A phenylalanine on one strand of the target, a bacterial PLAT domain-containing protein, anchors a largely hydrophobic site flanked by tyrosines and edged by loops. The binder is a 116-residue nanobody, and each chain is numbered sequentially, not by an antibody scheme. All structures and outcomes here are computed, not measured.

Target sequence: MSKPNLLTKGVAQAGHMEWSDVSFTIGAEAANVINVAIQLKNGVGGNRSERTAVFAYLSDDANGDSIAGTAPDGNVAIGTDGVLIPVVADKAFYLISESDGDIDLDIGLTTGADTWYLVVVLPNGDLKVSGAITFAA

Starting nanobody: EVQLVESGGGLVQPGRSLTLSCAASGFTESIIFMGWYRQAPGKQRELVAAIPYGHPLYADSVKGRFTISRDNAKNSIYLQMNSLRPEDTALYYCAAIGSLTLEFYWGQGTQVTVSS

Backbone model:
């Protein structure tokens, strides 16, 4: 087992290096709603330990290249954890996590079938894109 | 006191360009959002462009023609508007959200009029 890389620990001191990833958990569709849980991570692989603001938007594209053309008709709202501040109704918003980095969204679609991707823009400018959020007809 | 001051609006012919500027001052909290909105007569205010954490987002109607940028040292955002069209005629507002208040702050707006 090699010893820890001292350069890696030194890099964690840079502000943009405090951000490593976002973990998404996409729930099953139930009653026209899919819950998407978002866990914000720190630069060492743990959960964030403070309320943290991120920007987020829905995209039609798995790469997150554009804001969604059509919003889910059942709205986008906080499920249990976090605060949502709309920037474009049901398409783009700021999210404020709980003190442990948790946010979850309830995304509703009452008519038809469709697929969205949730894109999170981290404070260091990185994009993290969820798996497909797919509503069956 | 919080102020957002827009400038750069005016009357221009179709196909010409304008640059809008917005300077923020008086914030005692971090600014978590800055963006450009516009409101044409008889229409609702709509997002034109925003640059959350350096990642630009645009309304479909302006993609490829408008470019947003931010100067963090000056707490300012800019909107370069190229290939202007009559439908871009509107009052353009700078908007910001403060990290503690979580509310929108708005400027007074700068008029852009595109006509022959």
């Amino acid at each position: 087992m090699s010893k820890p890389n001292l350069l890696t620990k030194g890099v964690a001191q840079a502000g943009h290096m405090e951000w490593s990833d976002v973990s998404f958990t996409i729930g099953a569709e139930a009653a026209n709603v899919i819950n998407v849980a978002i866990q914000l991570k720190n630069g060492v692989g743990g959960n964030r330990s403070e309320r943290t603001a991120v920007f987020a938007y829905l995209s039609d594209d798995a790469n997150g290249d554009s804001i969604a053309g059509t919003a889910p008709d059942g709205n986008v709202a906080i499920g249990t954890d976090g605060v949502l501040i709309p920037v474009v109704a049901d398409k783009a918003f700021y999210l404020i996590s709980e003190s442990d980095g948790d946010i979850d969204l309830d995304i509703g679609l009452t008519t038809g079938a469709d697929t969205w991707y949730l894109v999170v823009v981290l404070p260091n400018g990185d994009l993290k894109v969820s798996g497909a959020i797919t509503f069956a007809a | 006191e919080v102020q957002l001051v827009e400038s750069g609006g005016g009357l221009v012919q179709p196909g010409r360009s304008l640059t809008l500027s917005c300077a923020a001052s008086g914030f005692t909290e971090s600014i978590i959002f800055m963006g450009w909105y516009r409101q044409a007569p008889g229409k609702q205010r709509e997002l034109v462009a925003a640059i959350p954490y350096g990642h630009p987002l645009y309304a479909d109607s302006v993609k490829g023609r408008f470019t947003i940028s931010r100067d963090n040292a000056k707490n300012s955002i800019y909107l370069q508007m190229n290939s202007l069209r009559p439908e871009d005629t509107a009052l353009y507002y700078c908007a910001a959200i403060g990290s503690l208040t979580l509310e929108f702050y708005w400027g007074q707006g700068t008029q852009v009029t595109v006509s022959s």

That phenylalanine is target F55. Each variant is built from and compared with the working design, the best one so far.

## P52→I and Y53→L

In the binder's CDR2, P52 rests on target F55. Y53 lies among target V54, F55, Y94, V121, L122 and P123 and hydrogen-bonds to the backbone of target A53. According to the prediction, this variant binds worse than the starting design.

The nanobody adopts a different pose, with I52 against target Y94 and I96, and L53 against target T52 and A53. The rigid proline, the aromatic ring or both probably help seat CDR2.

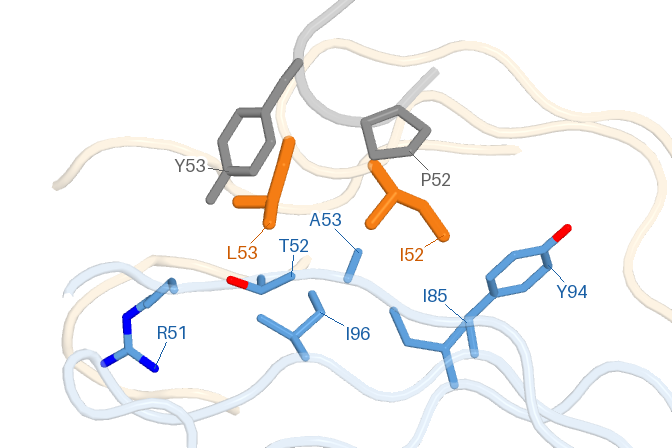
P52→I and Y53→L near target T52, A53, Y94 and I96, with the old binder overlaid on the new pose (old side chains gray, new ones orange, target residues blue). Dashes in these pictures mark polar contacts in a single prediction; only those that persist from model to model count as bonds in the text.

## F33→R and Y53→F

Binder F33, in CDR1, touches target F55 and V87, while Y53 occupies its hydrophobic pocket. In the model, the pair of replacements appears to compromise binding severely.

No reliable pose emerges. Burying a charged arginine against nonpolar side chains is a plausible cause, though this variant does not separate the two changes.

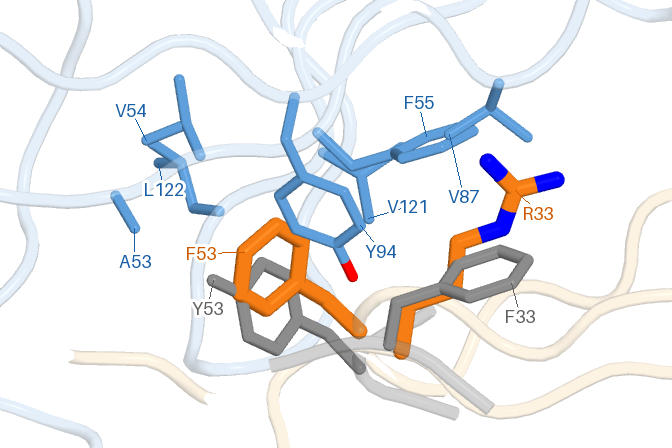
F33→R and Y53→F overlaid on the earlier pose, near target F55, V87 and Y94.

## L57→S and I97→V

Binder L57, in CDR2, lies against target F55 and Y57, and I97 in CDR3 only grazes target I85. Against the working design, these replacements are predicted to leave a far poorer binder.

The nanobody cannot be placed with confidence. Serine offers little surface to the aromatic rings, which may matter more than shortening a marginal contact at position 97.

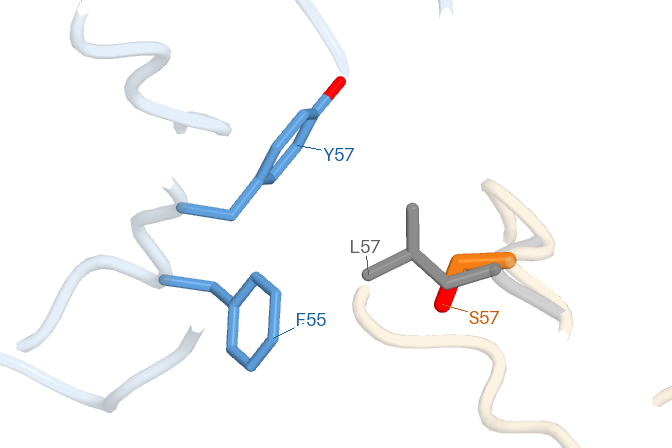
L57→S overlaid on the earlier pose, beside target F55 and Y57.

## Y53→I and L57→D

Binder Y53 and L57 both touch target F55, with Y53 also reaching target V121 to P123 and L57 reaching target Y57. With these replacements, predicted binding weakens sharply.

There is no dependable pose to inspect. Isoleucine lacks the ring's reach and aspartate brings charge to an aromatic surface, so either could be responsible.

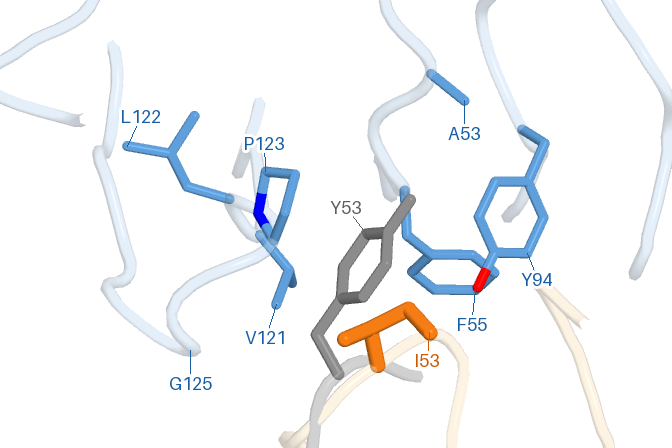
Y53→I overlaid on the earlier pose, among target F55, Y94, V121 and P123.

## F33→I and Y53→K

Consider binder F33, which covers target F55 and V87, together with Y53 in the neighboring pocket. Replacing both rings is predicted to hurt binding badly.

The model settles on no convincing arrangement. Lysine would probably have to shed water to enter the pocket, and isoleucine may cover the strands less well than phenylalanine.

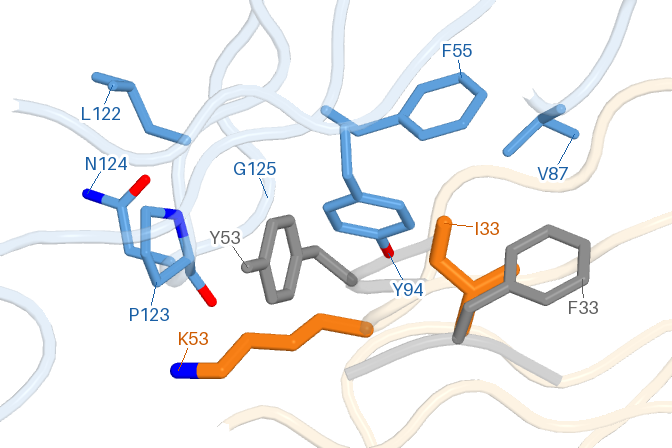
F33→I and Y53→K overlaid on the earlier pose, near target F55, V87, Y94 and P123.

## I32→W and Y53→F

Binder I32, in CDR1, leans on target Y94 and hydrogen-bonds to it through its own backbone. Y53 carries the hydroxyl that bonds to target A53. According to the prediction, this variant binds better, and it becomes the working design.

W32 keeps the Y94 contacts and adds target A53, while F53 retains the pocket packing without the hydrogen bond. Elsewhere, binder L57 gains target S66 and I67, and binder D60 bonds to S66. Binder H55 loses its bond to target Y57, and L102 leaves target I96. The broad tryptophan ring may supply the gain, but the replacements arrive together.

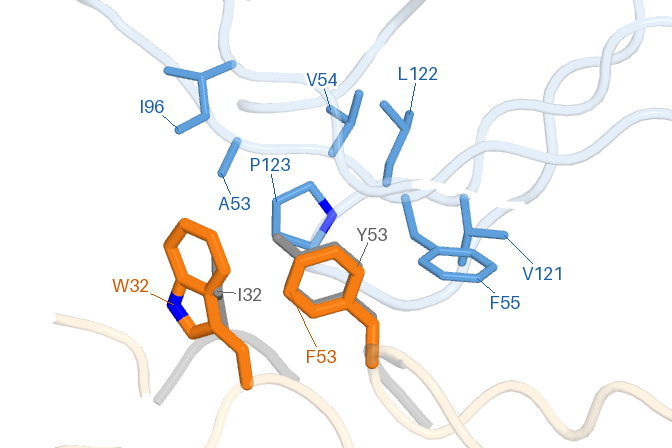
I32→W and Y53→F with target A53, V54, F55 and V121.

## F33→Y

Binder F33 now touches target V87 and Y94. In the model, adding a hydroxyl appears to compromise binding, so phenylalanine stays.

Y33 keeps those neighbors and also reaches target F55, so the contacts do not explain the loss. A polar group may simply be costly in such nonpolar surroundings.

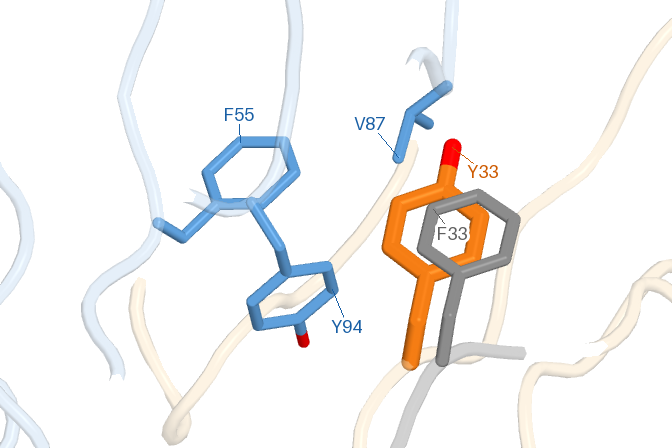
F33→Y with target F55, V87 and Y94.

## F104→R

Binder F104, in CDR3, sits against target V87. Against the working design, F104→R is predicted to make a better binder, and it is carried forward.

R104 still touches V87 and now hydrogen-bonds to its backbone. Arginine probably suits this strand because its aliphatic stem preserves packing while its tip donates to an available carbonyl.

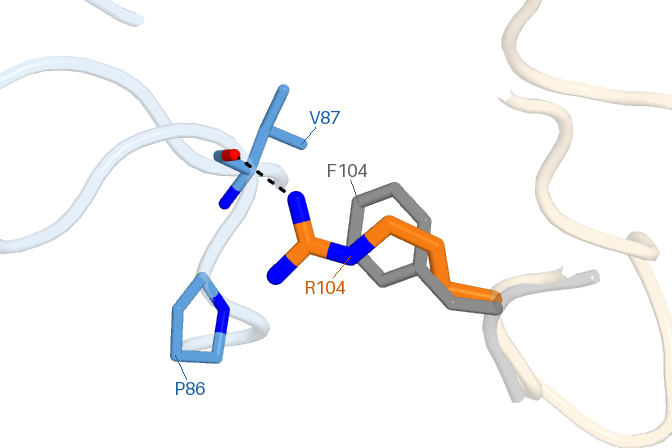
F104→R with target P86 and V87.

## F53→M and Y58→Q

Binder F53 fills the pocket, and Y58, also in CDR2, pairs backbone to backbone with target I67. With these replacements, modelled binding weakens greatly.

M53 keeps most pocket neighbors but loses target F55, and Q58 only brushes target S66 and I67. Binder L57 also leaves S66, and framework K63 loses its bond to the backbone of target D65. Loosening the pocket and the loop at once may account for the size of the drop.

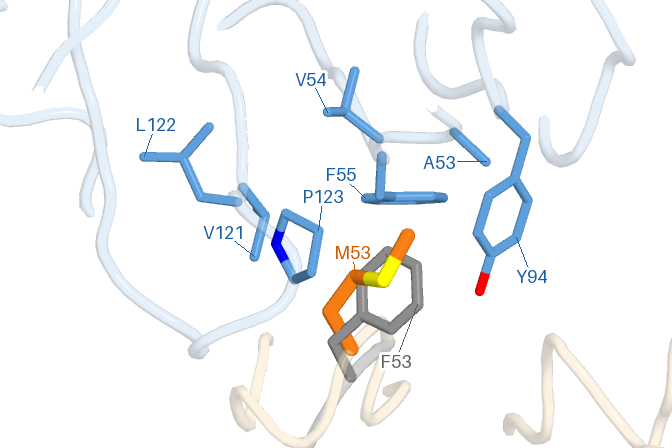
F53→M among target V54, F55, Y94 and V121.

## P52→V and F53→D

Take binder P52, on target F55, and F53, in the pocket beside it. Replacing them with valine and aspartate is expected to hurt binding severely.

No trustworthy pose is found. A carboxylate is likely a poor match for this hydrophobic hollow, and losing proline may also relax the loop.

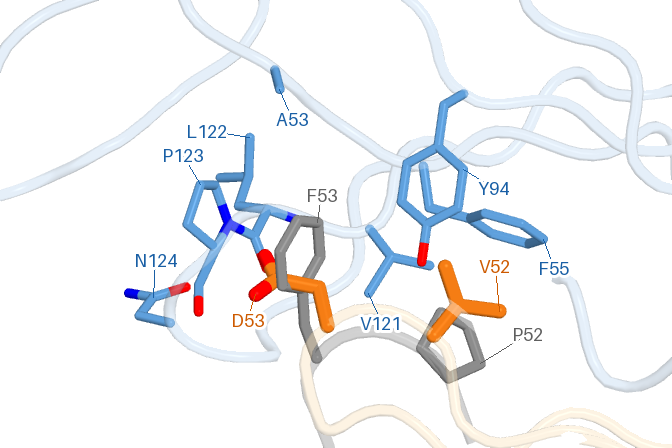
P52→V and F53→D overlaid on the earlier pose, near target F55, Y94 and V121.

## F53→Y and L102→V

Binder F53 fills the pocket without a hydrogen bond, and L102 in CDR3 touches target I85. According to the prediction, this variant binds better than the working design, and both replacements are kept alongside W32 and R104.

Y53 regains the bond to the backbone of target A53. V102 still touches I85, which binder W32 now reaches too. The restored bond may help, as may extra room for tryptophan beside the smaller valine.

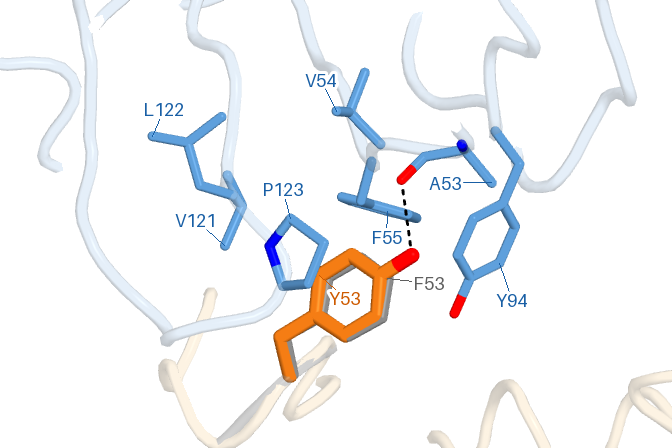
F53→Y among target A53, F55, Y94 and V121, with the old binder overlaid on the new pose.

## L57→F and Y58→G

Binder L57 spans target F55, Y57, S66 and I67, and Y58 makes its backbone bond with I67. In the model, these replacements appear to compromise binding.

F57 loses S66, while G58 preserves the backbone bond. Binder H55 regains its bond to target Y57, but K63 loses its bond to target D65. The ring may fit less neatly than leucine, or glycine may make this segment too flexible.

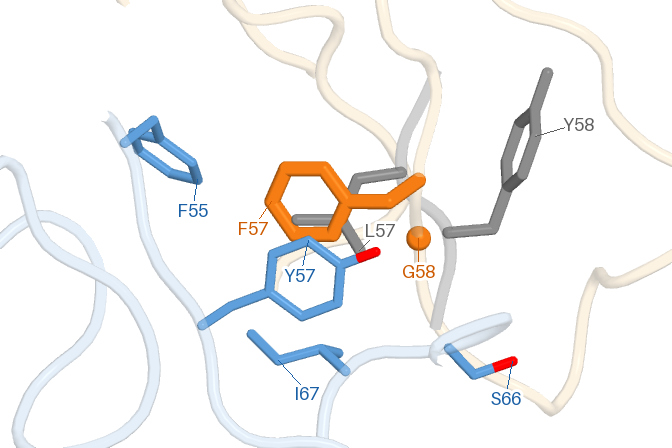
L57→F and Y58→G with target F55, Y57, S66 and I67.

## W32→S

Binder W32 covers target A53, I85 and Y94, with a backbone hydrogen bond to Y94. Against the working design, W32→S is predicted to leave a much poorer binder.

S32 hydrogen-bonds to Y94 but loses the packing. Although binder I97 reaches Y94, Y53 loses its bond to target A53, L57 leaves target F55, and binder D60 approaches the like-charged target D60. This single replacement suggests that tryptophan's bulk helps position the wider interface.

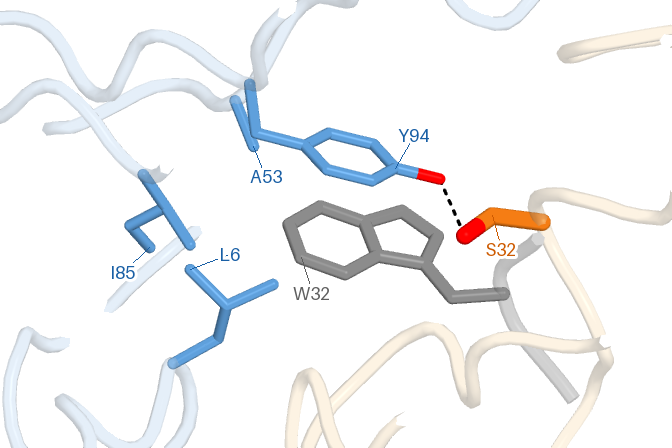
W32→S with target L6, A53, I85 and Y94.

## Y53→M and L57→D

Binder Y53 holds the pocket, and L57 bridges target F55 and Y57 to the loop at S66 and I67. With these replacements, computed binding falls steeply.

The pose is too uncertain to read. As in the earlier L57→D variant, charge on the aromatic surface is a suspect, but position 53 again changes with it.

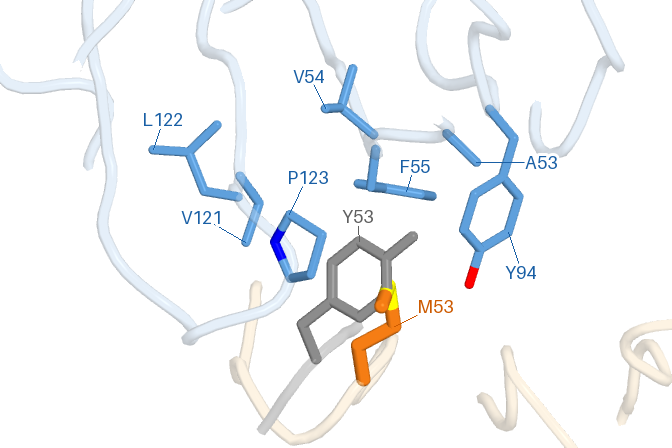
Y53→M overlaid on the earlier pose, among target V54, F55, Y94 and V121.

## W32→V

Consider a small hydrophobic residue in place of binder W32, which lies across target A53, I85 and Y94. It is predicted to hurt binding greatly.

V32 keeps the backbone bond to Y94 but trades the packing for a contact with target L6, whose backbone also pairs with that of binder S99. Hydrophobic character alone seems insufficient without the reach of the large ring.

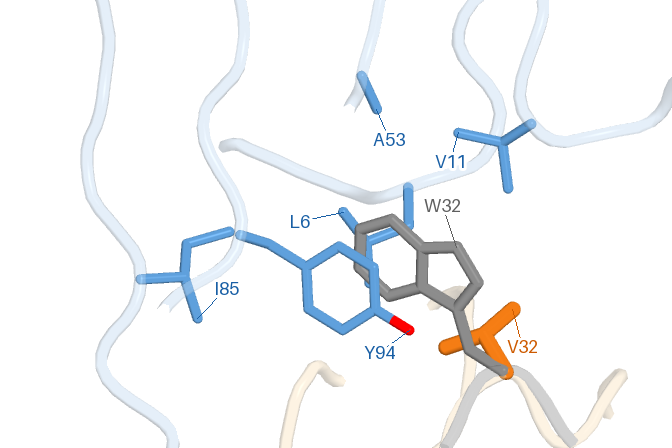
W32→V with target L6, A53, I85 and Y94.

## W32→N and Y53→F

Binder W32 and Y53 both contact target A53 and Y94. According to the prediction, this variant binds far worse than the working design.

N32 touches and hydrogen-bonds to Y94 only, and binder F53 and F33 both lose that tyrosine. The bonds from binder Y58 to target I67 and from R104 to target V87 also disappear. Since F53 is tolerated in earlier working designs, losing tryptophan is the likelier cause.

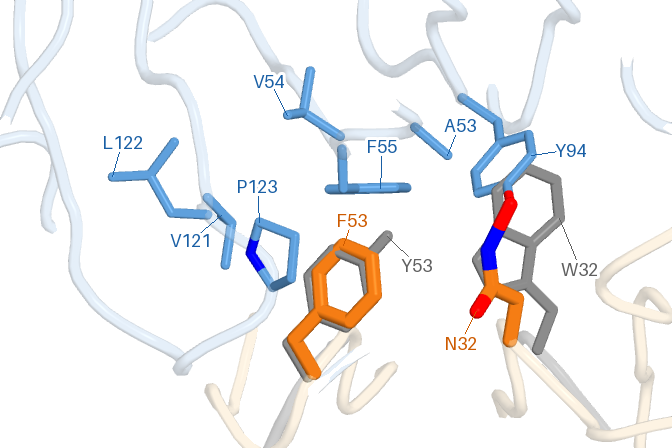
W32→N and Y53→F with target A53, F55, Y94 and V121.

## Y53→G and E103→D

Binder Y53 fills the pocket, whereas E103 in CDR3 has no consistent target contact. In the model, the replacements appear to compromise binding.

G53 merely skims target V121 and G125, and D103 also finds no lasting partner. Emptying the pocket is the probable cost. Binder H55 newly touches G125 and bonds to its backbone, which may be why the loss is not larger.

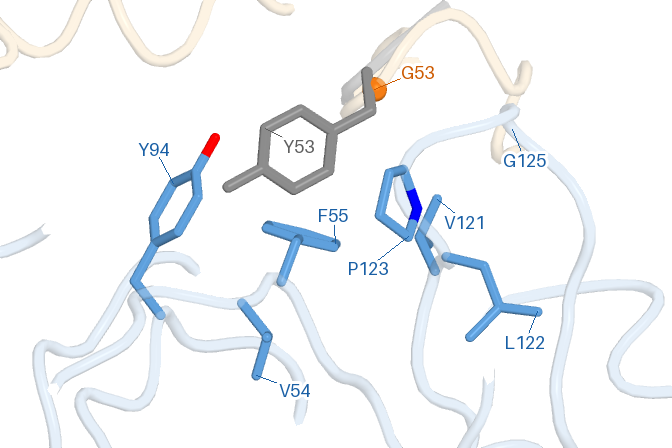
Y53→G with target F55, Y94, V121 and G125.

## W32→N and L100→R

Binder W32 rests on target A53, I85 and Y94, while L100 in CDR3 makes no persistent contact. Against the working design, these replacements are predicted to leave a far poorer binder.

N32 touches and bonds to Y94 alone, and R100 stays unengaged. Binder V102 gains Y94, but F33 and Y53 lose it, and K63 no longer lies against target D65. The missing tryptophan again seems the main liability.

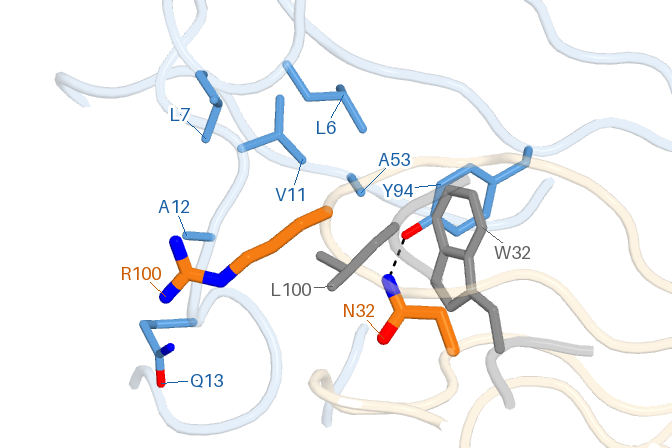
W32→N and L100→R with target L6, V11, A53 and Y94.

## The best design and what the target favors

The best design carries I32→W, L102→V and F104→R, with tyrosine back at position 53. It has a confidently modelled interface and is predicted to bind far better than the start.

Final nanobody: EVQLVESGGGLVQPGRSLTLSCAASGFTESIWFMGWYRQAPGKQRELVAAIPYGHPLYADSVKGRFTISRDNAKNSIYLQMNSLRPEDTALYYCAAIGSLTVERYWGQGTQVTVSS

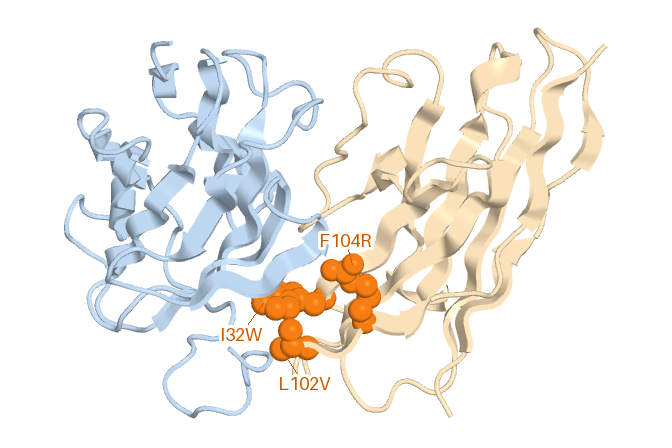
The whole final complex, with the target pale blue, the binder pale orange and the side chains that differ from the start as orange spheres.

The predictions favor broad hydrophobic coverage of target F55 and Y94. The clearest preference is for tryptophan at binder position 32, spanning target A53, I85 and Y94. Position 33 does better with phenylalanine than tyrosine. Position 53 favors an aromatic ring, with tyrosine adding a bond to the target backbone. Proline at 52 and leucine at 57 complete the cover, although the evidence for 52, 53 and 57 comes only from paired replacements.

Around this core, the favored design bonds to the target's backbone: binder R104 to P86 and V87, Y37 to V87, Y58 to I67, and K63 to D65. At 104, a long hydrogen-bond donor is preferred to a ring. The predictions argue against shrinking position 32, emptying the pocket at 53, or placing charged or small polar side chains at 33, 53 or 57.